A methionine on one of the target's helices stood out at this site, with side chains from both binder strands and a binder helix gathered around it. Nearby, a target strand offered its backbone for pairing. The target was the BFN domain of Arabidopsis thaliana bifunctional nuclease 2, and the binder was a 69-residue minibinder.

Target sequence: CVHNNPQGGNLPNYAPHSAIVLKMEDGTGLLLPIIVLEMPSVLLMAAMTNVQIARPTMYQVVKDMVDKMGYEVRLVRVTTRVHEAYFAELYLSKVGDKSDCVSFDLRPSDAINIAVRCKVPIQVNKYLAYSDGMRV

Starting binder: GPTLLRYKAPRLEEEGYYSVTVYLIRADDEEEAEEFLEMIAEADDEEDDEEFEELQEKQKEEIEAYFNQ

All structures and outcomes here were predicted by a model, and none was measured.

## Mutant 1

The first swaps were S19P+V20T+I63L. Binder S19 made a backbone hydrogen bond with target E25, V20 sat among target L22, M24, I122 and V124, and I63 touched that methionine, M45. For this binder, the set was predicted to be binding-neutral. T20 traded packing on target I122 for a hydrogen bond to its backbone, perhaps an even exchange. The starting design remained the current lead.

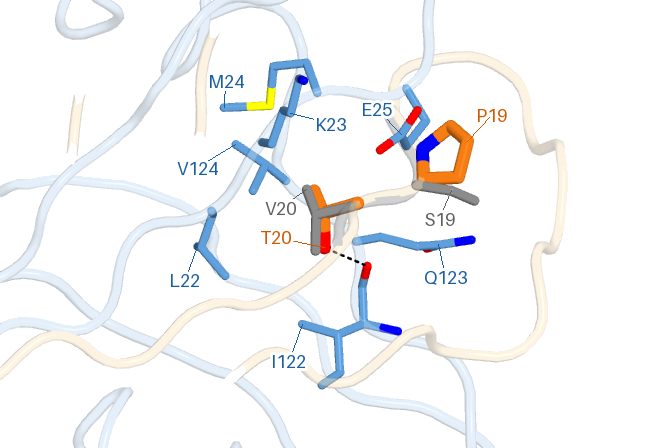
V20T and S19P, with old side chains gray, new ones orange, and target residues including E25 and I122 blue. Here and below, any dashes link polar atoms that lie close in one sampled model; the description keeps to bonds found in a majority of the models.

## Mutant 2

Next came P10A+S19A+E34R+E38K. Binder P10 lay against target K119, V120 and P121, and binder E38 against target V136. With these swaps introduced, modelled binding was essentially unchanged. A10 and K38 only grazed the target, suggesting that the old packing was dispensable, while A19 kept its backbone bond.

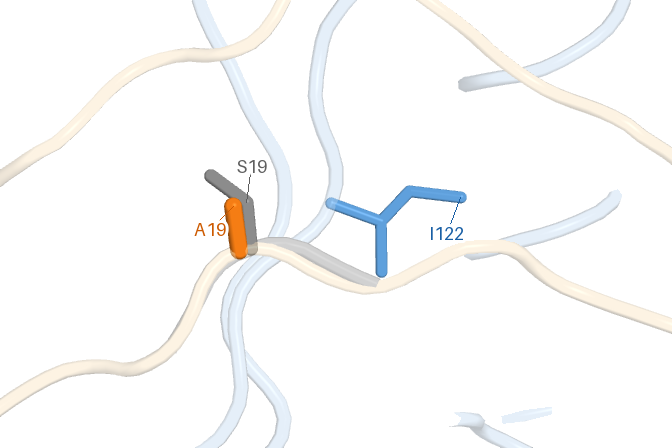
S19A, shown with target I122.

## Mutant 3

In R6M+Y17D+T21D, the outgoing Y17 had rested on target R77, and T21 had hydrogen-bonded to target E25. Swapping these in left an equally good predicted binder. D17 formed a salt bridge with R77, but D21 put a negative charge beside E25, so the effects may have cancelled.

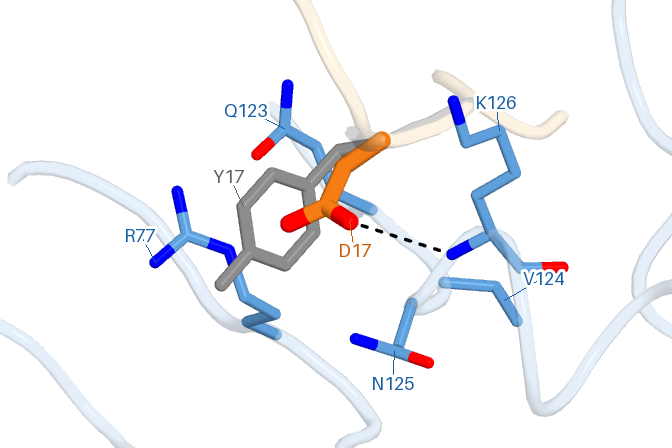
Y17D beside target R77, Q123 and K126.

## Mutant 4

Y18P+D29S+A43D+I63L removed a tyrosine that touched target M24, D26, K126, A129 and Y130, and an alanine that skimmed target K23. Upon these swaps, the complex was predicted to form more readily, and this became the current lead.

P18 covered less surface but kept the backbone bond to target V124. The backbone of D43 bonded to target K23, and binder D45 no longer sat near the like-charged target E25. A stiffer loop or reduced repulsion could explain the gain, though no swap was isolated.

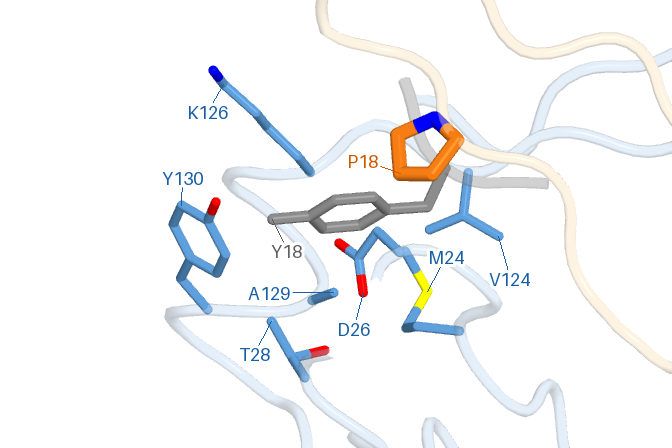
Y18P among target M24, D26, K126 and Y130.

## Mutant 5

G16W+S29W+Q59H+F67W added bulk. Binder G16 paired with the backbone of target K126, S29 had no lasting partner, Q59 touched target T49, and F67 met target V42 and I53. The combination was computed to be binding-neutral. W16 reached target Y127 and W29 lay along target P12 to Y14, but the extra coverage apparently brought no net benefit.

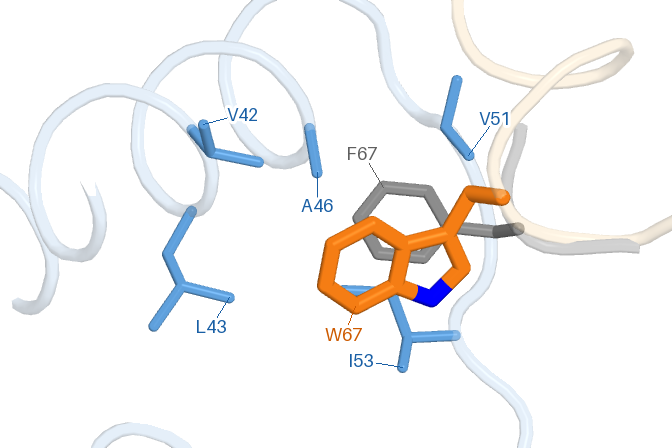
F67W near target V42, A46 and I53.

## Mutant 6

A9P+S19P+V20T changed two residues that packed against target I122, plus the serine paired with target E25. When they entered the current lead, predicted binding hardly moved. Both prolines preserved the old contacts and T20 again exchanged packing for a hydrogen bond, consistent with little overall change.

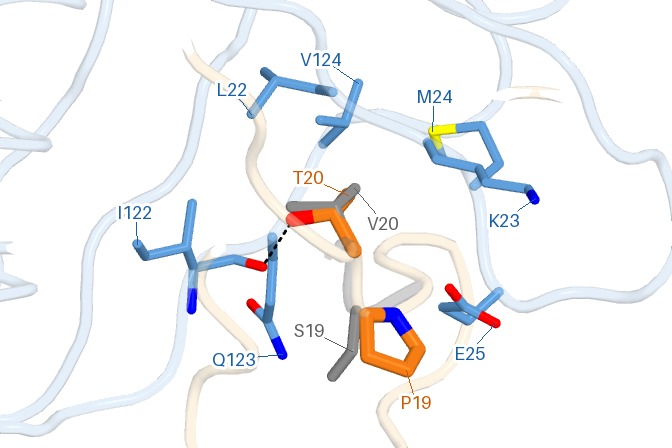
V20T and S19P beside target M24, E25 and I122.

## Mutant 7

T3V+V20T+F36Y combined the same position 20 swap with changes at T3, which touched target M45, and F36, which had no regular target contact. The result was expected to bind equally well. V3 still met M45, plausibly because valine and threonine have similar shapes, and Y36 stayed off the interface.

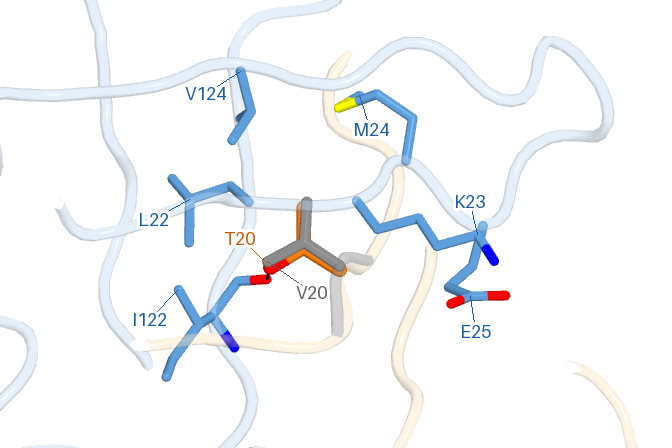
V20T among target L22, M24, I122 and V124.

## Mutant 8

V20F+A41M+L63W enlarged three interface residues: V20 beside target I122, A41 against target V136, and L63 on target M45 and V51. Upon these swaps, the modelled complex formed far less readily.

F20 reached target A129 but lost both its packing and its backbone bond with I122. M41 added target L31, and W63 shifted from V51 to target V42. Crowding was a plausible cause, although the blame could not be assigned to one position.

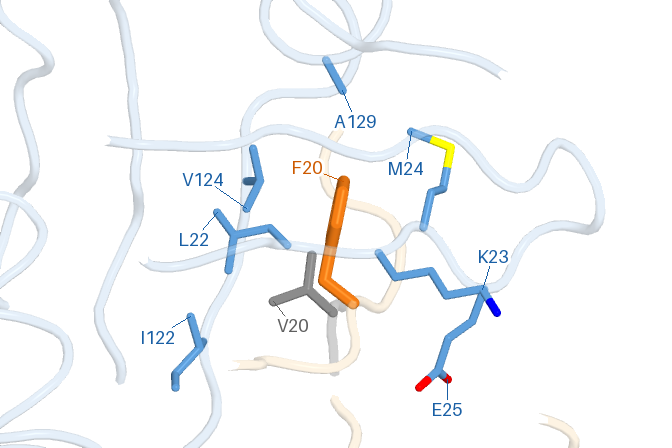
V20F with target L22, I122, V124 and A129.

## Mutant 9

In P10M+V22F+R26K+I40M, the old V22 touched target L22 and I122, while R26 formed a salt bridge with target E38. For this binder, the swaps were neutral in the prediction. F22 extended into a hydrophobic patch including target L44, M48, I112 and V116. K26 lost the bridge, and M10 and M40 touched less, possibly offsetting that packing.

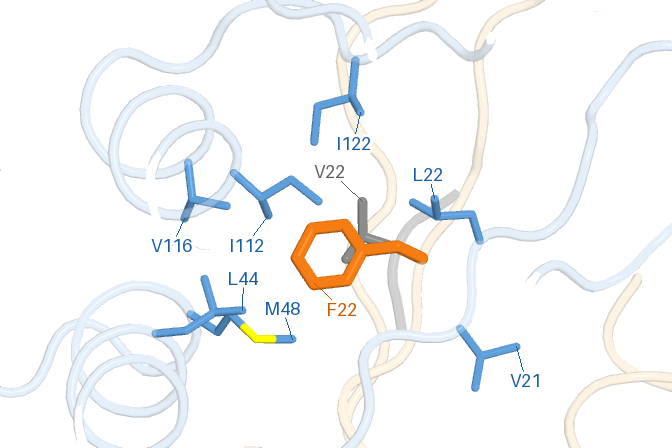
V22F facing target L22, L44, M48 and I112.

## Mutant 10

L5M+P10V+I25M+E42Q altered L5 on target M45, M48 and T49, P10 on the target's K119 to P121 loop, and I25 on target A19 and V21. With these introduced, predicted binding weakened. Both methionines kept the old partners, while V10 retained only P121. Since other P10 replacements had been tolerated, the contacts gave no clear explanation. Flexible methionines may have cost more to order.

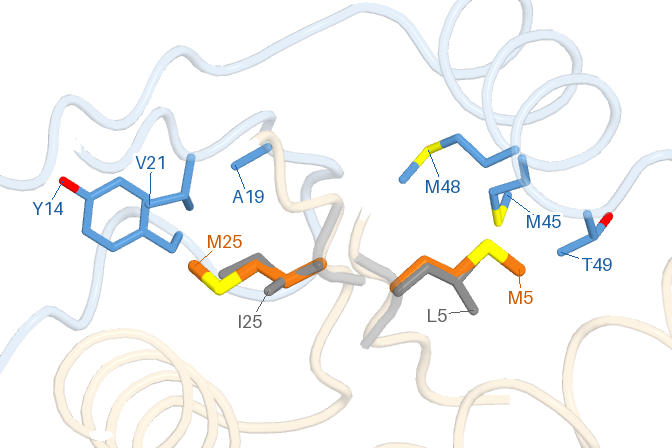
I25M and L5M with target A19, V21, M45 and M48.

## Mutant 11

Before R11N+Y17W+Y23W, binder R11 made a salt bridge and a hydrogen bond with target E25, Y17 lay on target R77, and Y23 on target K23. The swaps left a weaker predicted binder. N11 lost steady contact, W17 added target T79, and W23 packed on target V21 instead. Losing the E25 and K23 contacts may have hurt, but the tryptophans' bulk could also have contributed.

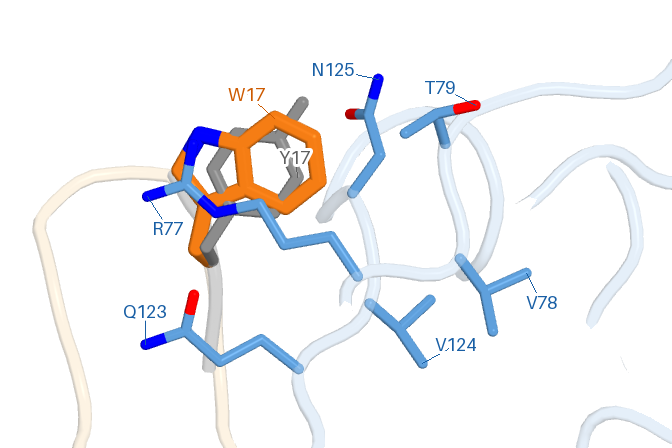
Y17W near target R77, T79 and N125.

## Mutant 12

A9P+S19P+Q59A revisited the positions beside target I122 and E25 and shortened a glutamine resting on target T49. The complex was predicted to form slightly more readily, making this the current lead.

The prolines kept their predecessors' contacts, A59 touched target M45, and L63 gained target A46. The binder helix may have settled closer. The same prolines had been neutral alongside V20T, which hinted at a role for Q59A without isolating it.

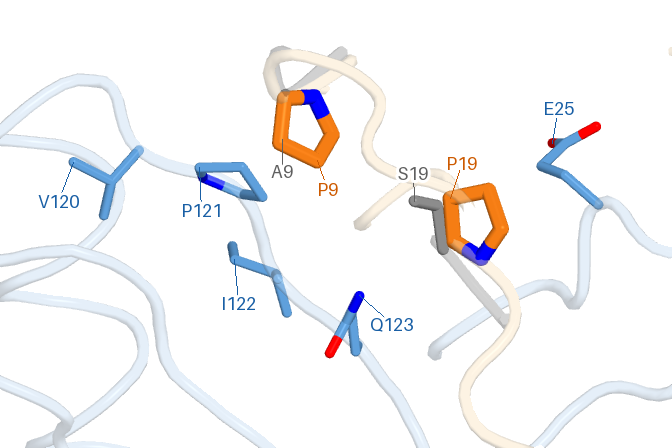
S19P and A9P beside target E25, P121 and I122.

## Mutant 13

P10A+P18Y+T21I+E38K restored the tyrosine where P18 touched target D26 and K126, and removed the T21 hydroxyl near target E25. This set was modelled as binding-neutral. Y18 regained target A129 and Y130, while I21 lost a hydrogen bond and A10 and K38 lost packing. Gains and losses may have balanced.

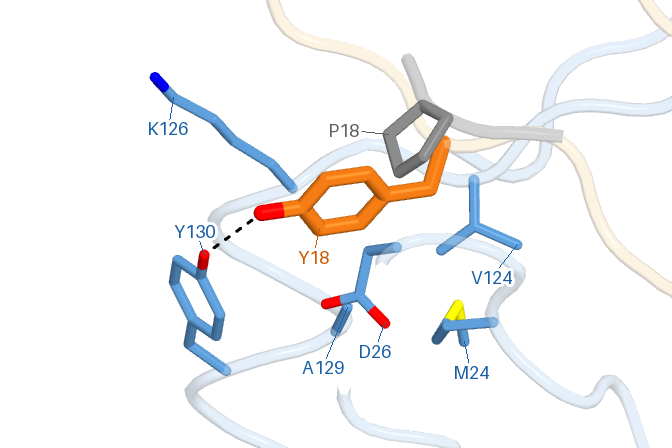
P18Y with target D26, A129 and Y130.

## Mutant 14

L5V+R26N+A41S changed L5 on the target helix, R26 against target E38, S41 and M45, and A41 on target V136. Once these were introduced, computed binding stayed about the same. Binder V5 and S41 kept the old contacts, and N26 bonded to target S18 instead. The arginine's salt bridge again looked dispensable.

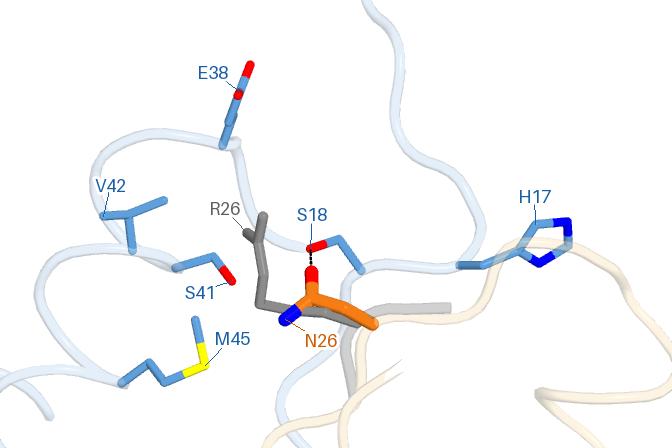
R26N near target S18, E38 and S41.

## Mutant 15

In V20T+F36Y+D45G, only V20 had steady target contacts, including L22, I122 and V124. Swapping these in gave a slightly stronger predicted binder, which became the current lead.

T20 hydrogen-bonded to the backbone of target I122, a link that V20 had lost in the previous lead. Y36 and G45 made no lasting contact. V20T had appeared only in neutral sets before, so the new background or glycine's loop flexibility may have mattered.

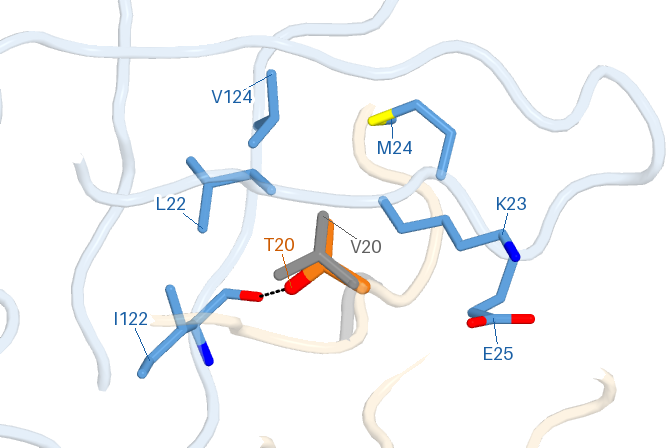
V20T beside target K23, M24, I122 and V124.

## Mutant 16

P18Q+A27H+D28I+E38I altered P18 on target M24, D26 and K126, A27 and D28 beside target H17, and binder E38 on target V136. Upon these swaps, the predicted complex formed less readily. Yet Q18 gained hydrogen bonds to target D26 and Y130, and H27 bonded to target E38. Some packing on target M24 and I53 disappeared elsewhere, but the contacts did not clearly explain the decline.

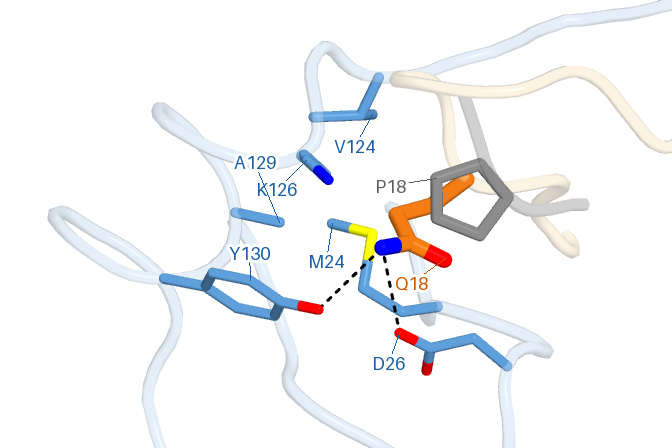
P18Q among target M24, D26 and Y130.

## Mutant 17

P18F+Q56K+L63I+F67L changed the same proline and three helix residues that touched target T49, M45 and I53, respectively. For this binder, the set was predicted to be neutral. F18 reached target A129 and Y130, while K56 lost a hydrogen bond to target M48. I63 and L67 kept their partners, suggesting some freedom in hydrophobic shape there.

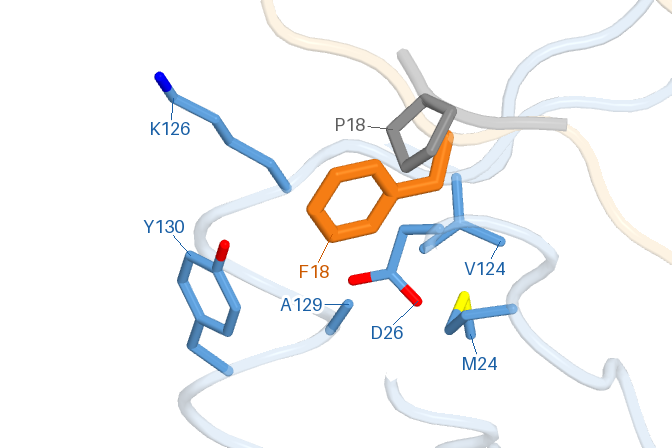
P18F facing target M24, A129 and Y130.

## Mutant 18

Before L12E+E14D+P18Y, binder L12 touched target P121, E14 bridged to target R77, and P18 lay on target D26. With the swaps introduced, modelled binding was essentially unchanged. E12 gained a salt bridge with target R74, D14 kept R77, and Y18 bonded to target D26 and Y130. These polar contacts may only have repaid the cost of displacing water.

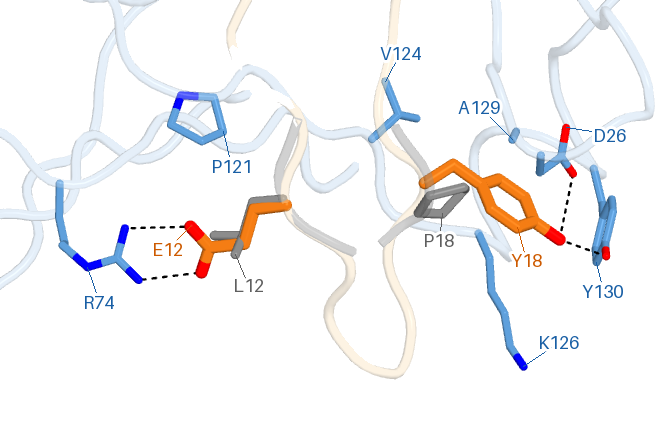
P18Y and L12E with target D26, R74, P121 and Y130.

## What this target wanted

The best design was mutant 15, carrying A9P+Y18P+S19P+V20T+D29S+F36Y+A43D+D45G+Q59A+I63L. It was predicted to bind far better than the start, with a confidently modelled interface.

Final binder: GPTLLRYKPPRLEEEGYPPTTVYLIRADSEEEAEEYLEMIAEDDGEEDDEEFEELQEKAKEELEAYFNQ

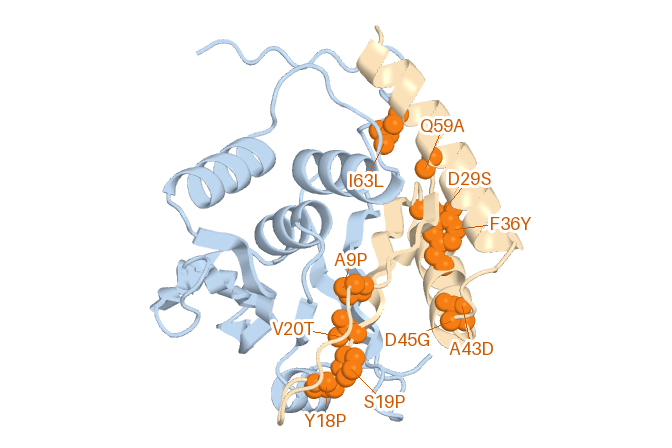
The final complex, with the target pale blue, the binder pale orange and side chains changed from the start as orange spheres.

The predictions favored a binder whose residues 19 to 27 paired backbone to backbone with target H17 to E25. Hydrophobic binder residues L5, Y7, L24, A59 and L63 covered the target helix around M45 and M48, while I25, L37 and I40 covered target V21. At the edge, an acidic residue at binder position 14 met target R77.

They also favored designs with prolines at binder positions 9, 18 and 19, a compact threonine or valine at 20, and leucine or isoleucine at 63. Aromatics at 18 were tolerated, but their extra contacts brought no net gain in the sets tried.

The clearest thing to avoid was enlarging binder positions 20, 41 and 63 together. Predicted binding also fell with the sets that put methionines at 5 and 25, replaced R11 while adding tryptophans at 17 and 23, or changed 27 and 28 along with 18 and 38. Because every swap came with others, these preferences applied most firmly to the combinations.